The target is a bacterial phosphohydrolase.

Target sequence: MTSGPDTDPRAYPTRPWVGVGAIVIHAGRVLMVKRAKPPEQGKWSLPGGSLDLGETCAEAAIREVAEETGIVAEAVSVLTAVDRIDRDADGAVQYHYLLVDVVARYVSGEPVAGDDALEAAWIPVDRLDQHGIWDETRRVILMAAGIE

Starting binder: DRRRRRRRIEREIERLLREFLREAPPKERRVAKTYVRVLLSLFRRNGGELTPELRKKFEKFRRIWRRNLEKEGLDEVAEFFDELFDFIFEAQQ

All structures and binding effects here are computed predictions, and experiments could show something different.

## Step 1

Q: In binder helix 3, Lys57 forms a salt bridge with target Glu67, while Glu72 hydrogen-bonds to target Ser108 and the Gly109 backbone. What do Lys57His and Glu72Ser do together?

A: Predicted affinity falls sharply, so the starting design remains the parent, the one that receives further edits. His57 only grazes target Asp115, and Ser72 hardly reaches Ser108. The lost polar links probably matter, though neither edit is isolated.

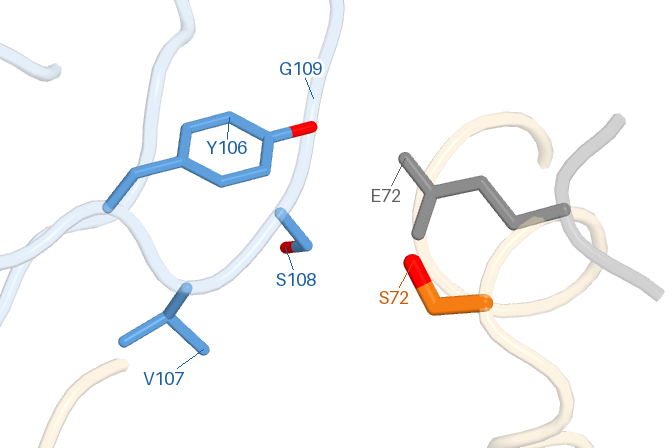
Glu72Ser, with the old side chain gray, the new one orange, and target residues including Ser108 and Gly109 blue. In every panel, a dashed line is a polar contact in that particular model; the description keeps to bonds found in a majority of the models.

## Step 2

Q: Binder Arg45, in helix 2, pairs with target Asp52 beside the like-charged Arg63; binder Leu69, in helix 3, brushes target Ser108. How does Arg45Phe with Leu69Tyr fare?

A: It scores below the parent. Phe45 rests against Asp52 without a salt bridge, and Tyr69 finds no lasting partner. Losing the charge pair may outweigh any relief from repulsion.

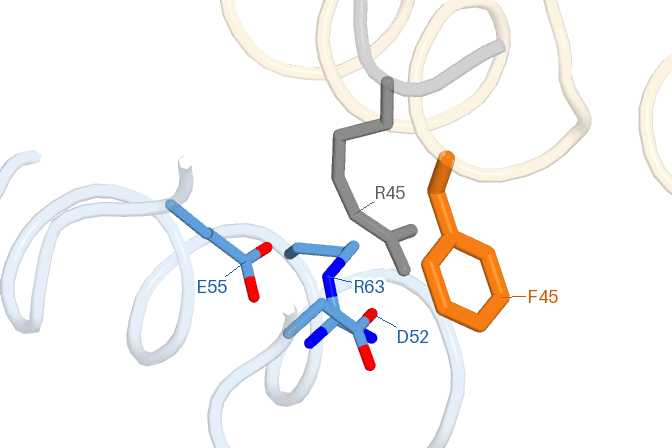
Arg45Phe with target Asp52, Glu55 and Arg63.

## Step 3

Q: Lys71, in binder helix 3, makes a salt bridge to target Glu110. What follows from Lys71Phe?

A: The predicted effect is negative. The ring only skims Glu110, suggesting that this acidic loop residue prefers a positive partner.

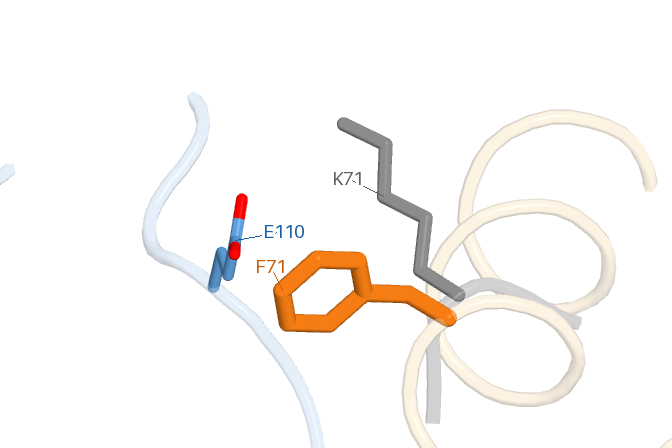
Lys71Phe with target Glu110.

## Step 4

Q: Asn68, also in binder helix 3, lies against target Gly109. What does Asn68Glu do?

A: It is expected to reduce affinity greatly, and the binder can no longer be placed reliably. A longer, negative side chain may fit poorly against a target loop that carries Glu110.

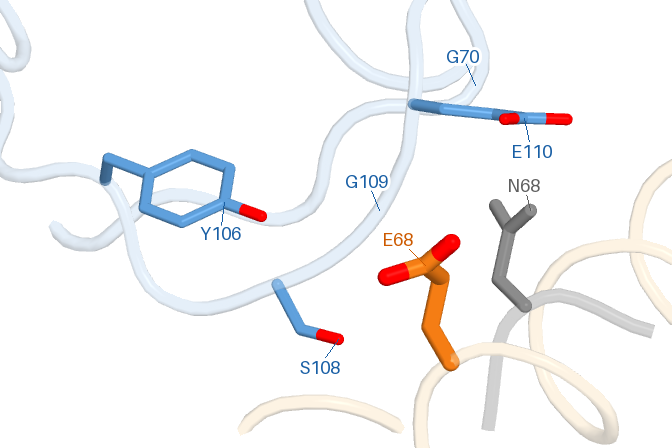
Asn68Glu with target Ser108, Gly109 and Glu110.

## Step 5

Q: Leu42, in binder helix 2, leans on Arg63 in a target helix. How does Leu42Ile compare?

A: Predicted affinity rises, and this variant becomes the parent. Ile42 touches the same arginine, so the contacts do not explain the gain; its different branching may simply fit better.

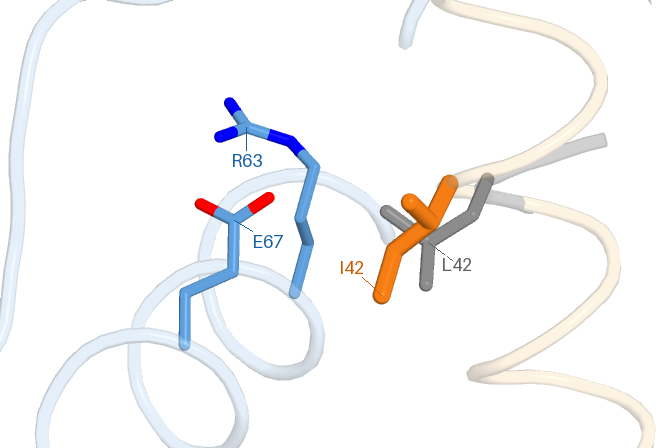
Leu42Ile with target Arg63 and Glu67.

## Step 6

Q: One turn earlier, binder Val38 meets target Ile62. What is the effect of Val38Pro?

A: The variant is inferior by the score. Pro38 touches Ile62 and also target Ala66, and binder Ser41 gains a hydrogen bond to target Glu55. Proline lacks a backbone amide hydrogen, so strain in helix 2 may outweigh these additions.

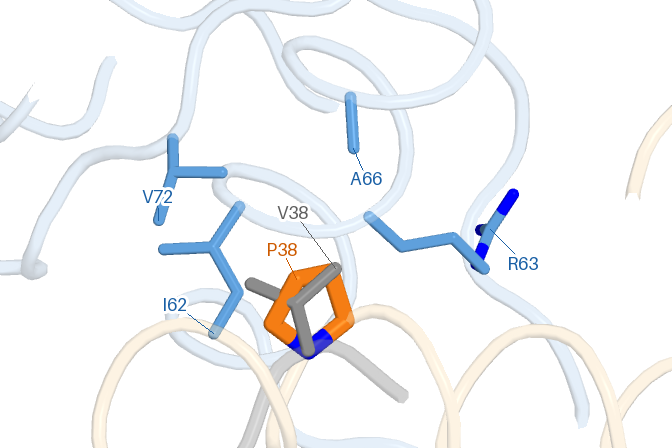
Val38Pro with target Ile62 and Ala66.

## Step 7

Q: Ser41, in binder helix 2, lightly contacts target Glu55, Glu59 and Arg63, while binder Lys57 pairs with target Glu67. What about Ser41Leu with Lys57Glu?

A: The pair scores above the parent, and both edits are carried forward. Leu41 settles against target Glu59 and Ile62, while binder Val38 leaves Ile62. Glu57 faces the like-charged Glu67, which gains a salt bridge from binder Arg45. Leucine's packing plausibly offsets the repulsion, but the contributions cannot be separated.

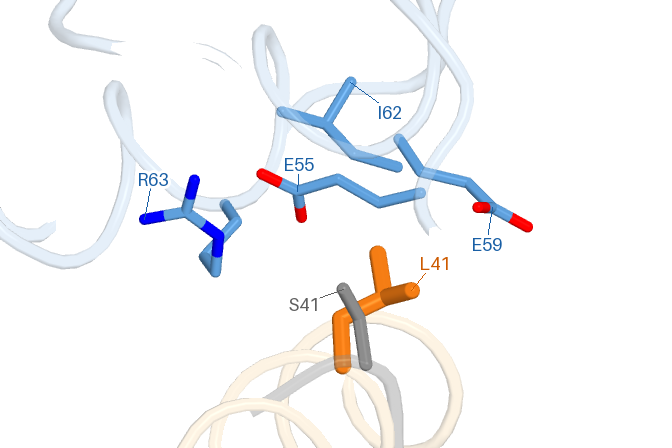
Ser41Leu with target Glu55, Glu59, Ile62 and Arg63.

## Step 8

Q: Tyr35, in binder helix 2, covers target Val72 and Ser108, hydrogen-bonding to the serine; binder Leu41 contacts target Glu59 and Ile62. What do Tyr35Arg and Leu41Ala do?

A: The predicted effect is strongly negative. No dependable binding arrangement emerges, perhaps because packing against the target's strands and helix is removed at once.

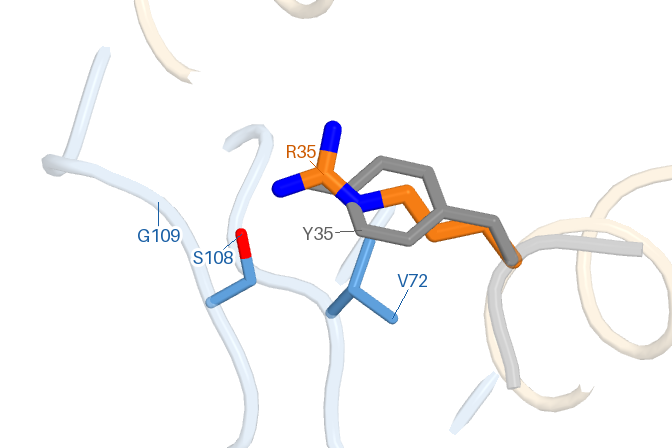
Tyr35Arg, overlaid on the parent's pose, with target Val72, Ser108 and Gly109.

## Step 9

Q: Binder Tyr35 and Glu72 both hydrogen-bond to target Ser108. How does Tyr35Glu with Glu72Ile fare?

A: It scores far below the parent, and its placement is uncertain. Isoleucine's side chain cannot hydrogen-bond and glutamate offers target Val72 no ring, so either edit could be responsible.

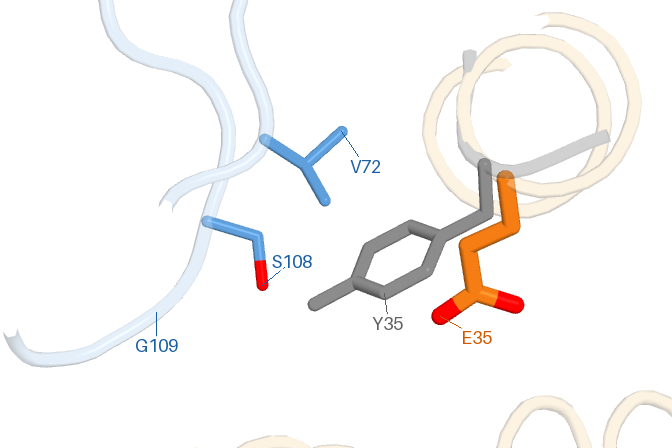
Tyr35Glu, superimposed on the parent's pose, with target Val72, Ser108 and Gly109.

## Step 10

Q: Binder Asn68 still rests on target Gly109. What happens with the uncharged replacement Asn68Leu?

A: Predicted affinity falls steeply, leaving no reliable pose. Since glutamate also fares badly here, charge alone is an unlikely explanation; the loop seems to favor asparagine's compact, neutral amide.

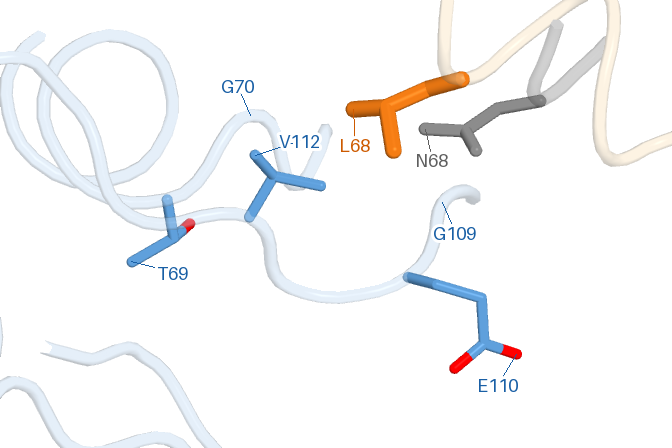
Asn68Leu with target Gly70, Gly109 and Glu110.

## Step 11

Q: Binder Thr34, in helix 2, touches target Val72, Glu74 and Val107; binder Phe61, in helix 3, lies over target Ala66 and Glu67. What do Thr34Arg and Phe61Trp bring?

A: Together they are expected to reduce affinity. Arg34 gains a salt bridge to Glu74 but leaves Val72, while Trp61 trades Ala66 for target Gly70. Extra bulk at either position may disturb the fit.

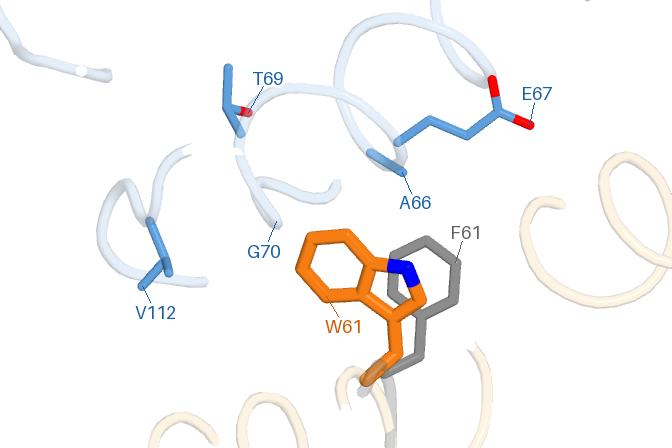
Phe61Trp with target Ala66, Glu67 and Gly70.

## Step 12

Q: Binder Arg37, in helix 2, pairs with target Glu59 and touches Ile62; binder Lys60, in helix 3, pairs with target Asp115. How does Arg37Phe with Lys60Arg compare?

A: Predicted affinity is essentially unchanged, and the parent stays. Phe37 keeps the Ile62 contact, and Arg60 hydrogen-bonds to the backbone of target Glu67. The lost salt bridges may be dispensable, or gains and losses may cancel.

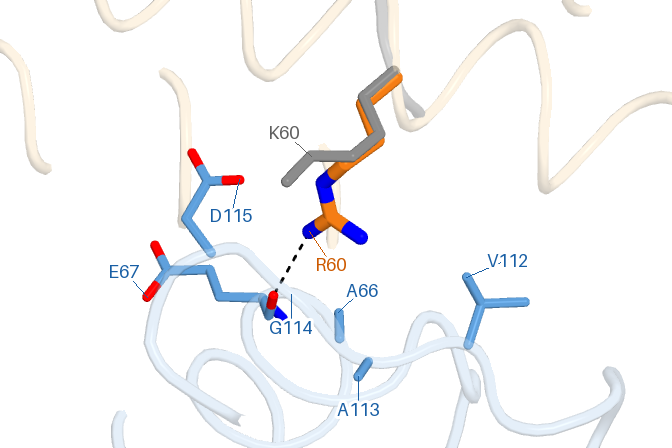
Lys60Arg with target Glu67, Ala113 and Asp115.

## Step 13

Q: With binder Tyr35 on target Val72 and hydrogen-bonded to Ser108, what does Tyr35His do?

A: It scores about level with the parent and is not adopted. His35 retains Val72 but loses Ser108, while binder Val31 picks up target Val107. The hydrogen bond therefore appears nonessential.

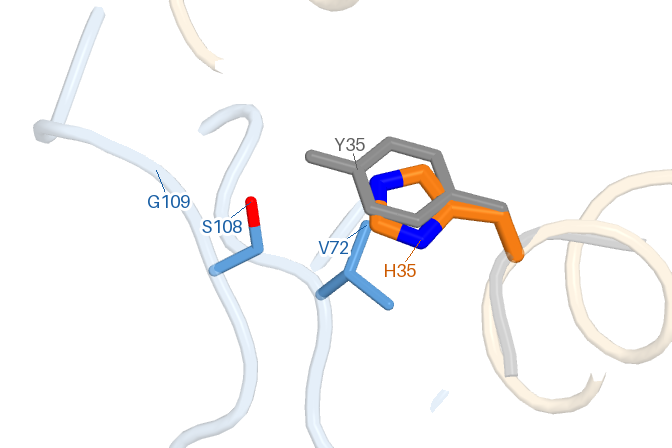
Tyr35His with target Val72, Ser108 and Gly109.

## Step 14

Q: Tyr35Phe removes only the hydroxyl from that binder ring beside target Val72 and Ser108. What is the result?

A: The variant is far inferior by the score. Phe35 holds no consistent target contact, although binder Trp65 gains a hydrogen bond to the backbone of target Gly70. Given the histidine result, the ring may need some polarity to stay seated.

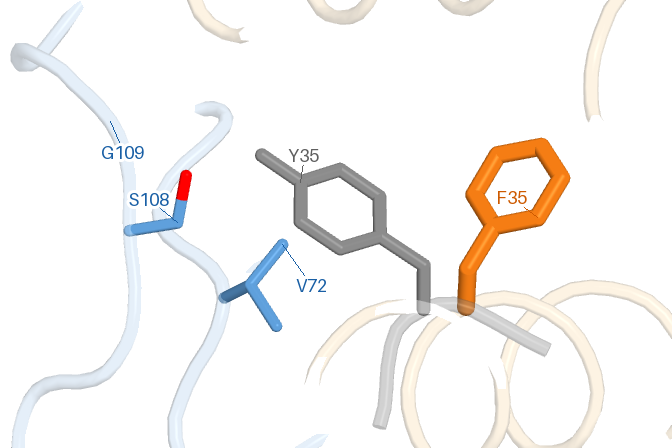
Tyr35Phe with target Val72, Ser108 and Gly109.

## Step 15

Q: Binder Thr34 contacts target Val72, Glu74 and Val107, and binder Glu57 sits near target Glu67. What do Thr34Ala and Glu57Lys do?

A: The predicted effect is positive, and both edits are kept. Ala34 touches only Val107, and Lys57 regains its salt bridge to Glu67. Binder Val31 also reaches Val107, and binder Lys60 hydrogen-bonds to the backbone of target Ala113. Turning repulsion into attraction probably helps, though alanine's share is unknown.

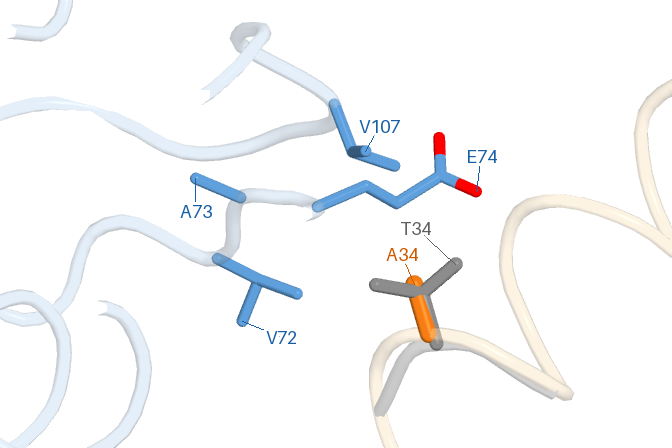
Thr34Ala with target Val72, Glu74 and Val107.

## What the target favors

The best design comes from step 15. It carries Thr34Ala, Ser41Leu and Leu42Ile, scores far above the start, and has a confidently predicted interface.

Final binder: DRRRRRRRIEREIERLLREFLREAPPKERRVAKAYVRVLLLIFRRNGGELTPELRKKFEKFRRIWRRNLEKEGLDEVAEFFDELFDFIFEAQQ

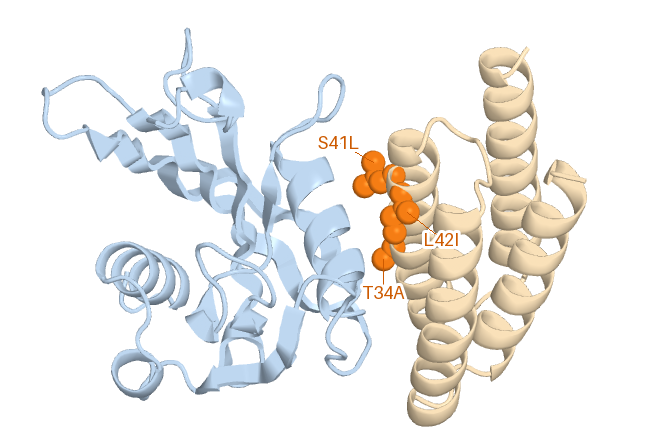
The final complex, with the target pale blue, the binder pale orange, and side chains that differ from the start as orange spheres.

Along the target helix, the predictions favor aliphatic binder side chains: isoleucine at 42 and, less certainly, leucine at 41. They also favor positive partners for the target's acids: binder Lys71 for Glu110 and, judging from paired edits, binder Lys57 for Glu67 and binder Arg45 for Asp52 and Glu67.

Around target Val72, Ser108 and Gly109, they favor a polar ring at binder position 35 (tyrosine or histidine), asparagine at 68 and probably a hydrogen-bonding glutamate at 72. A small residue suffices at 34.

The predictions argue against proline at binder position 38, phenylalanine at 35 or 71, glutamate or leucine at 68, and the bulky combination of Arg34 and Trp61.